Researcher: The target is a DUF6970 domain-containing protein from Bacteroidota, possibly just one domain of it.

Its sequence is: MLESDTTARPQWLKQRIATVLAERKRNPITRILRYTYGGQTVYYISAPCCDQYSNVFDTKGKLICQPDGGITGKGDGKCPDFDKNKTNEKLVWQDPR

The starting nanobody is: QVQLVESGGGLVQAGGSLRLSCAASGRTDSIFSMGWFRQAPGKERDIVAAILISSGRTYYADSVKGRFTISRDNAKNTVYLQMNSLKPEDTAVYYCNALVDDEDNGFFYVSWGQGTQVTVSS

In silico complex, binder last:
């Protein structure tokens, strides 16, 4: 068993997906990936547009950091090790439009 | 798998009303949102309305607020779009969709219906 707990699919994530699909299609399209980072399951949601940030959330929907995006492409600087230390990548949703 | 079948489209005069229906079958317990999109010739498929299954929270495009209502029946397998005060610019193919939690494979996907034509004459 790779995880200590049964991972429930968070309601906040389902709400987020529904909200994204209820809005105009983004360019690039929204992608949501699941990772292990810092010993916990996290959700990466790609930047909603342009020079905005990608977001990394814990399983409760709390923002951990913005690892990339922004004008510089380097995010908020709060998780500079995200790309190096993320594991167990899984695409969990991509906007199909 | 989840299958969706739309019905209720047709030709209606401006100012008229139509009610679209979307019946879901298959793994319907896995659906967490249903909605309606529309596509006019030469345009992209755009949101019309959506409803979250667990909370009943609804979303509407600005262009249809106050005129269209999304609702769901007691069985939770069918959603409706009540379209009032129809305008020629509402003419489009209307598609039902469902957001599905594929727990067995660990991802979410969207299922689409075949679409139903709505034509609003002036």
């Amino acid at each position: 068993m790779l995880e200590s707990d049964t991972t429930a699919r968070p309601q906040w994530l389902k709400q987020r997906i529904a909200t994204v699909l209820a809005e105009r299609k983004r360019n690039p399209i929204t992608r949501i990936l699941r990772y292990t980072y810092g010993g916990q399951t996290v959700y990466y949601i790609s930047a909603p547009c342009c020079d905005q940030y990608s977001n990394v959330f814990d399983t409760k929907g709390k923002l951990i950091c913005q690892p990339d995006g922004g004008i510089t492409g380097k995010g908020d600087g709060k998780c500079p090790d995200f790309d190096k230390n993320k594991t167990n990548e899984k695409l969990v949703w991509q906007d199909p439009r | 798998q989840v299958q969706l079948v739309e019905s209720g489209g047709g030709l209606v005069q401006a100012g008229g009303s139509l009610r679209l229906s979307c019946a879901a079958s298959g793994r319907t317990d896995s659906i967490f949102s249903m909605g309606w999109f529309r596509q006019a010739p030469g345009k992209e498929r755009d949101i019309v309305a959506a409803i979250l299954i667990s909370s009943g929270r609804t979303y509407y495009a600005d262009s249809v607020k106050g005129r269209f209502t999304i609702s769901r029946d007691n069985a939770k397998n069918t959603v409706y779009l009540q379209m009032n005060s129809l305008k020629p610019e509402d003419t489009a193919v209307y598609y039902c969709n469902a957001l599905v939690d594929d727990e067995d494979n660990g991802f979410f996907y969207v299922s689409w219906g075949q679409g139903t034509q709505v034509t609003v004459s002036s």

What is the site like?

Modeller: It spans a target helix carrying K14, I17, A18 and L21, a strand around V92, and nearby basic residues. Numbering is sequential along each chain. All structures and effects here are computed, not measured.

Researcher: The starting nanobody is our first reference. Its F32, in CDR1, rests against target K14 and I17. What does F32M do?

Modeller: It is expected to hurt badly. No reliable binding pose emerges, so the contacts cannot explain why.

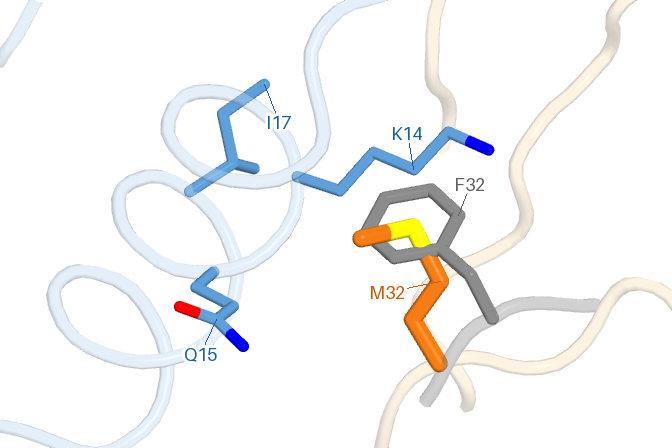
F32M near target K14, Q15 and I17, with the old side chain gray, the new orange and the target blue. In every panel, a dashed line is a polar contact in that particular model; the text goes by what most predictions agree on, which may be fewer bonds.

Researcher: And Y59L+F108G? Y59, in CDR2, touches target A22 and hydrogen-bonds to T19. F108, in CDR3, nestles among target R9, L13, K14, I17, V92 and W93.

Modeller: A large predicted loss, with no dependable pose. Glycine probably leaves that hydrophobic patch unfilled, though either edit could be responsible.

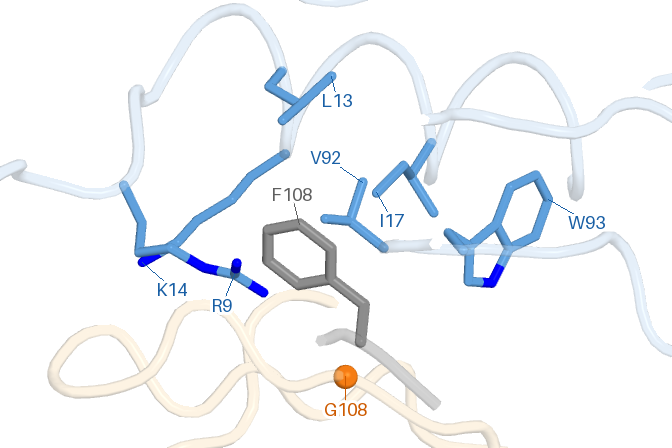
F108G, overlaid on the earlier pose, near target I17, V92 and W93.

Researcher: The backbone of binder G106 hydrogen-bonds to target R9. What about G106E?

Modeller: Predicted affinity is much higher, and this variant becomes the reference. E106 forms a salt bridge with target R34, and binder E103 gains one with R9. Acidic side chains apparently suit this basic patch.

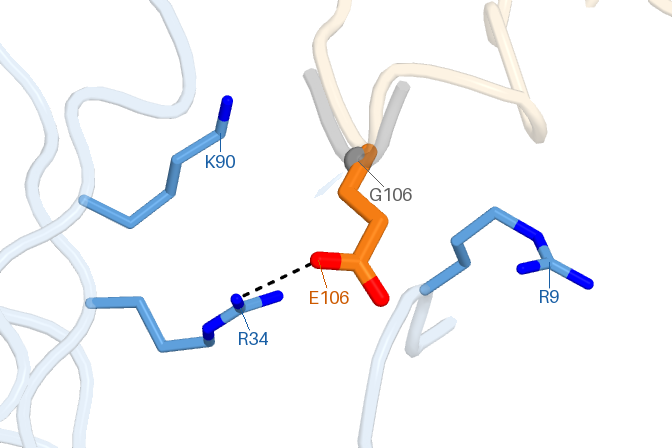
G106E beside target R9, R34 and K90.

Researcher: What if F32Y adds a hydroxyl to the ring touching target K14 and I17?

Modeller: The predicted effect is strongly negative. Y32 hydrogen-bonds to target Q11 and meets K14, Q15 and A18, but leaves I17. Binder L52 and D101 also lose packing, which may outweigh the new bond.

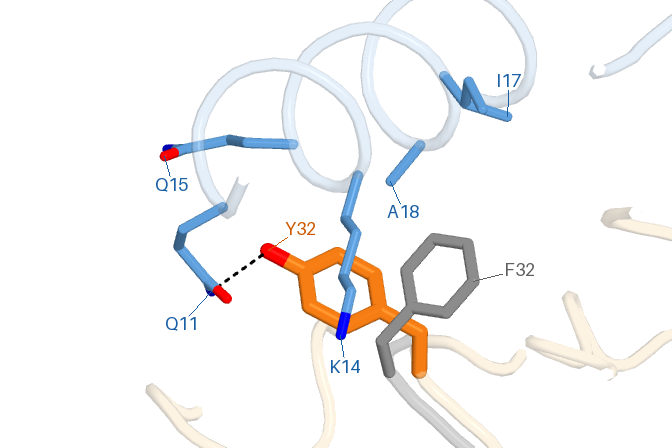
F32Y among target Q11, K14, Q15, I17 and A18.

Researcher: E106K reverses the charge paired with target R34. How does it fare?

Modeller: Predicted affinity is far lower. That bridge disappears, K106 sits near target R9, and binder E103 loses its bridge too. Repulsion between positive charges is the likely cause.

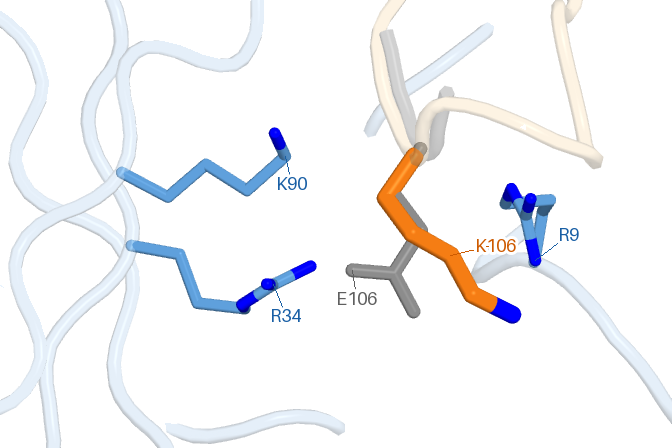
E106K with target R9, R34 and K90.

Researcher: Consider Y59W+L99F+F108V. Y59 touches target A22, L99 lies against target I17, A18 and L21, and F108 spans helix and strand.

Modeller: This variant is expected to hurt greatly, and its placement is uncertain. Enlarging two side chains while shrinking another may spoil the fit.

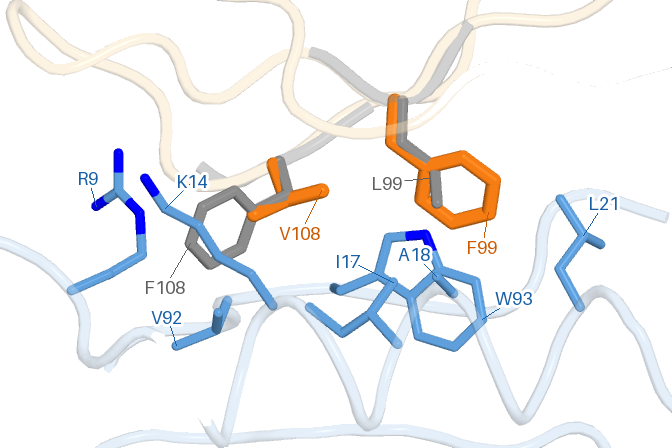
F108V and L99F near target I17, L21 and W93.

Researcher: What about F32Q+D101Y? F32 meets target K14 and I17, while D101 forms salt bridges with target R9 and K14.

Modeller: The predicted loss is large. The nanobody sits differently, and neither new residue keeps a steady contact. Losing the charge pairs plausibly contributes.

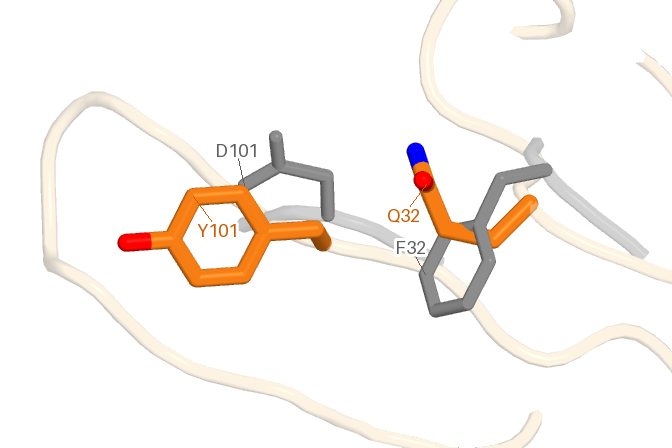
D101Y and F32Q, with the old binder overlaid on the new pose and no target residue close enough to draw.

Researcher: Y59E+L99M+D101N changes residues touching target A22, the helix around I17, and R9 and K14, respectively. What follows?

Modeller: Much lower predicted affinity, without a trustworthy pose. Asparagine resembles aspartate but cannot form salt bridges, which may matter, although no edit is isolated here.

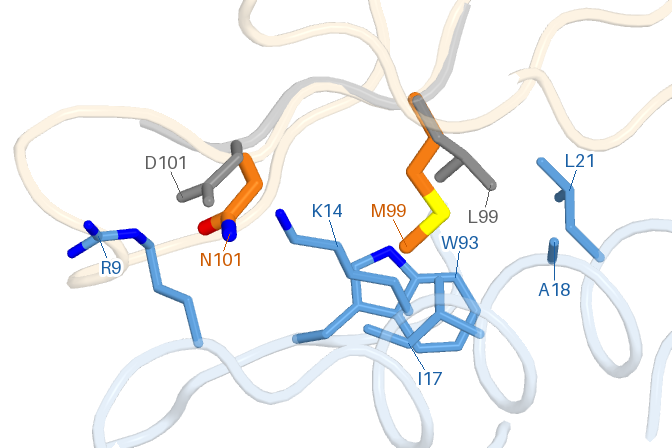
L99M and D101N on the earlier pose, near target R9, K14, I17 and L21.

Researcher: And L52K+R57Y+D101N? L52 touches target Q15, R57 has no lasting contact, and D101 pairs with target R9 and K14.

Modeller: The predicted effect is sharply negative, and no clear pose emerges. Adding lysine and removing an acid near target K14 could both be unfavorable.

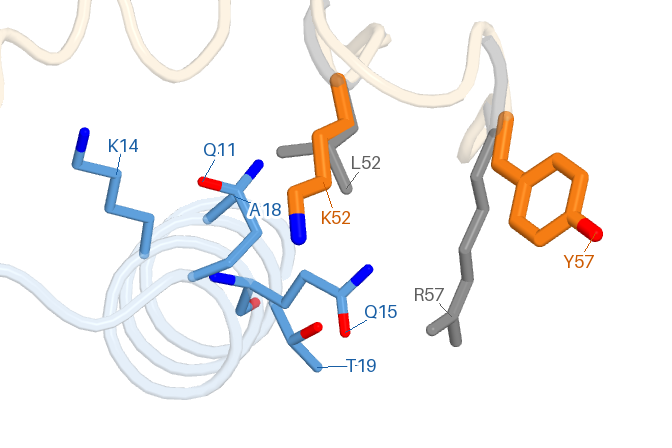
L52K and R57Y on the earlier pose, near target K14, Q15 and T19.

Researcher: F32I+D101P alters two residues that lean on target K14. What happens?

Modeller: It is expected to hurt severely, leaving the pose unresolved. Proline removes the charge and may distort CDR3, while isoleucine's share is unknown.

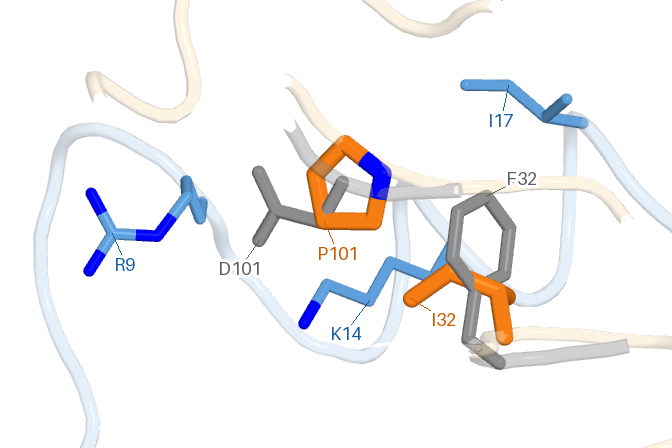
D101P and F32I on the earlier pose, beside target R9, K14 and I17.

Researcher: What does L52N alone do, where leucine touches target Q15?

Modeller: It brings a large predicted loss. Asparagine only grazes Q15, suggesting that nonpolar packing matters here.

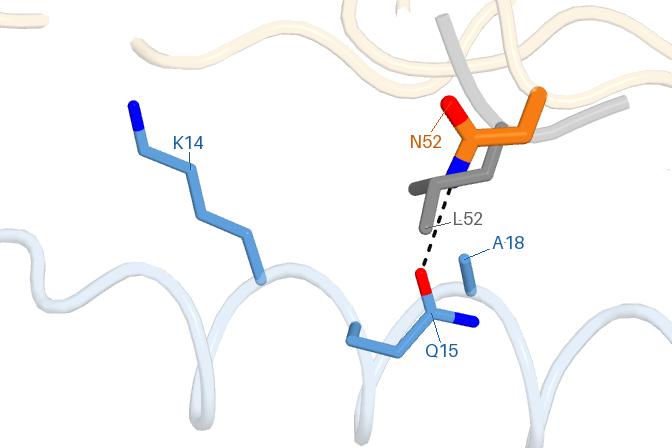
L52N facing target K14, Q15 and A18.

Researcher: How about S33A+S54E+F107T? S33 brushes target A18, S54 hydrogen-bonds to target Q11, and F107 covers target L91 and V92.

Modeller: Predicted affinity is about unchanged, so the reference stays. A33 still brushes A18, E54 rests against Q11, and T107 retains V92. These positions seem tolerant, unless opposing effects cancel.

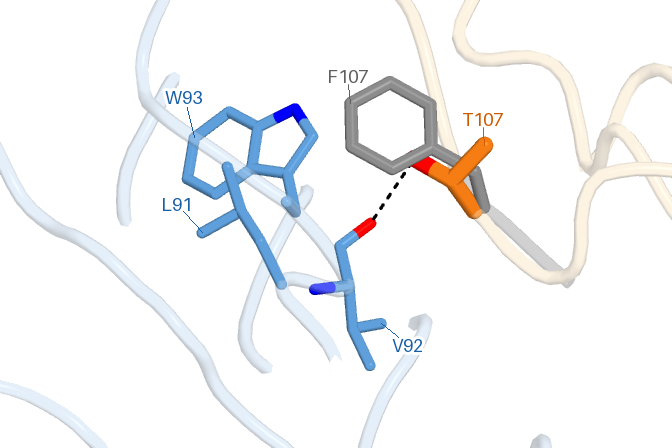
F107T beside target L91, V92 and W93.

Researcher: F32Y+F108L changes two rings that both touch target K14 and I17. What is the result?

Modeller: A predicted gain, making this the reference. Y32 meets target K14, Q15 and A18. L108 contacts target R9, K14, I17 and W93, keeping the backbone hydrogen bond with V92. Since F32Y alone is unfavorable, F108L makes the difference here, perhaps by giving the interface room to accommodate tyrosine. Its effect without Y32 is unknown.

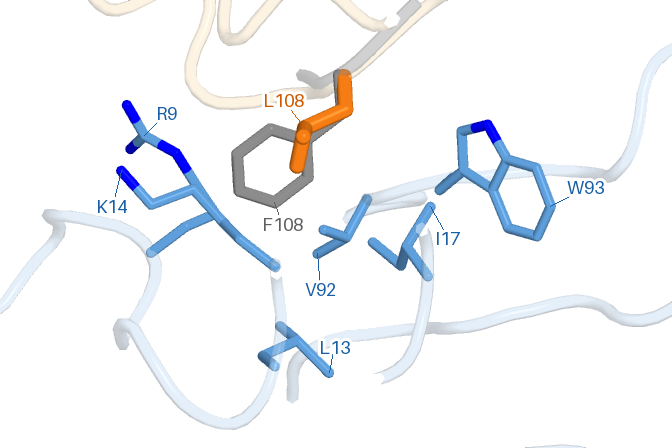
F108L among target R9, K14, I17, V92 and W93.

Researcher: What of L52M+Y59G+V110G? L52 now skims target A18, Y59 touches target A22, and V110 meets target L21 and P96.

Modeller: Predicted affinity is far lower, with no convincing pose. Two glycines strip away packing surface and may loosen the backbone.

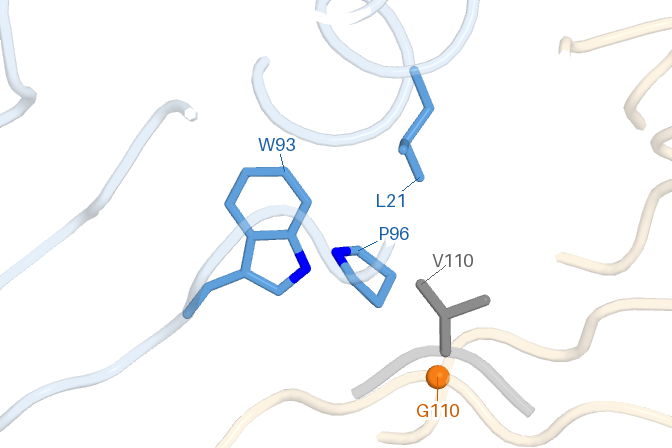
V110G near target L21, W93 and P96.

Researcher: And L99Y+L108Y? L99 contacts target I17 and A18, and L108 sits between the target's helix and W93.

Modeller: The predicted effect is heavily negative, and the nanobody cannot be placed reliably. Two bulky rings with polar tips may crowd this hydrophobic area.

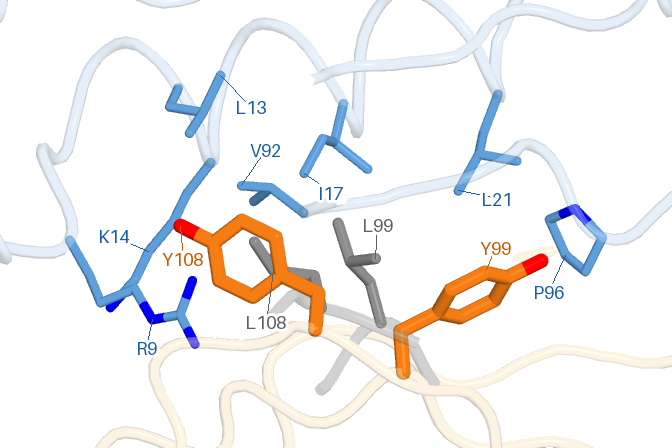
L108Y and L99Y around target K14, I17, L21 and V92.

Researcher: A50 lightly touches target A22, and D101 bridges to target R9 and K14. What does A50L+D101E do?

Modeller: It is expected to hurt considerably, with no settled pose. The charge is preserved, so extra size at either position may be the problem.

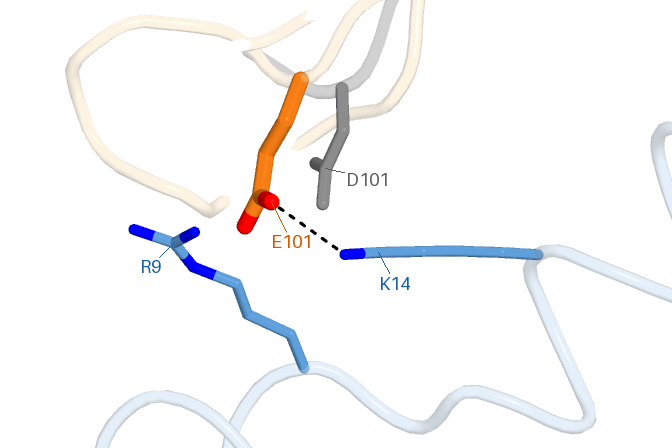
D101E beside target R9 and K14.

Researcher: What about L52E, replacing the leucine that skims target A18?

Modeller: The predicted loss is large. E52 hardly reaches target Q15 and A18, while binder E103 loses its bridge to R9 and binder E106 a hydrogen bond to T7. As with asparagine, a polar group seems ill suited here.

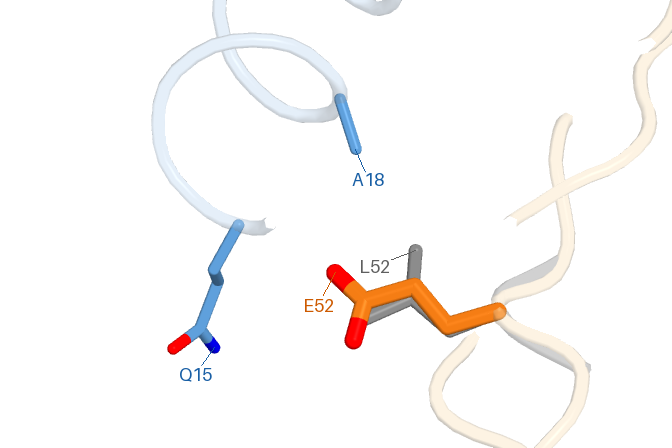
L52E facing target Q15 and A18.

Researcher: And Y32V+T58I+F107M? Y32 lies against target K14, Q15 and A18, T58 makes no stable contact, and F107 touches target V92.

Modeller: This variant is expected to help and becomes the reference. V32 keeps K14, M107 keeps V92, and I58 still lacks a steady partner. Binder L52 now packs against target A18, while binder S54 and Y59 hydrogen-bond to target Q11 and T19. A smaller residue at 32 may let CDR2 settle closer, but no single edit can be credited.

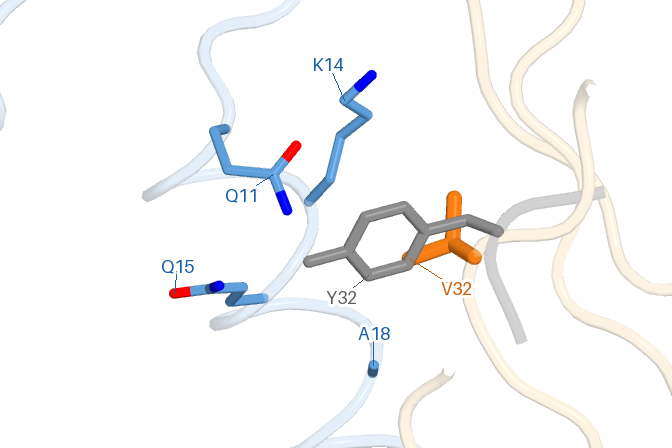
Y32V near target Q11, K14, Q15 and A18.

Researcher: Which design is best overall?

Modeller: That one, carrying F32V+T58I+G106E+F107M+F108L relative to the start. Its modelled interface is confident and its predicted gain large.

Its sequence is: QVQLVESGGGLVQAGGSLRLSCAASGRTDSIVSMGWFRQAPGKERDIVAAILISSGRIYYADSVKGRFTISRDNAKNTVYLQMNSLKPEDTAVYYCNALVDDEDNEMLYVSWGQGTQVTVSS

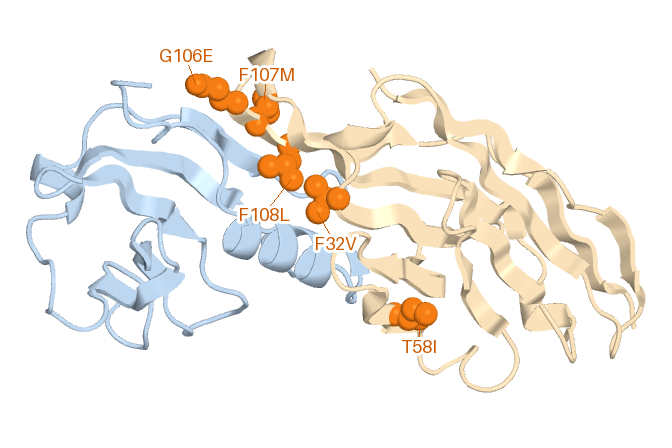
The whole final complex, with the target pale blue, the binder pale orange and side chains that differ from the start as orange spheres.

Researcher: What does this target want from a binder?

Modeller: The predictions favor a hydrophobic center bordered by acids. Binder L99, L108 and V110 cover target I17, L21, W93 and P96, with the backbone of L108 bonded to target V92. Binder D101 pairs with target R9 and K14, binder E103 with R9, and binder E106 with R34, the pairing best supported by single edits.

Along the helix, they favor keeping the binder's nonpolar L52 and hydrogen-bonding Y59. Framework F37 and I47 add packing and E44 pairs with target K25, though none of these is varied. Binder position 107 seems tolerant, whereas 32 depends on its neighbors, with valine favored in the final combination.

They argue against lysine at binder position 106 and polar replacements at 52. More tentatively, because those edits come in groups, they disfavor replacing D101, putting rings at 99, or cutting packing residues down to glycine.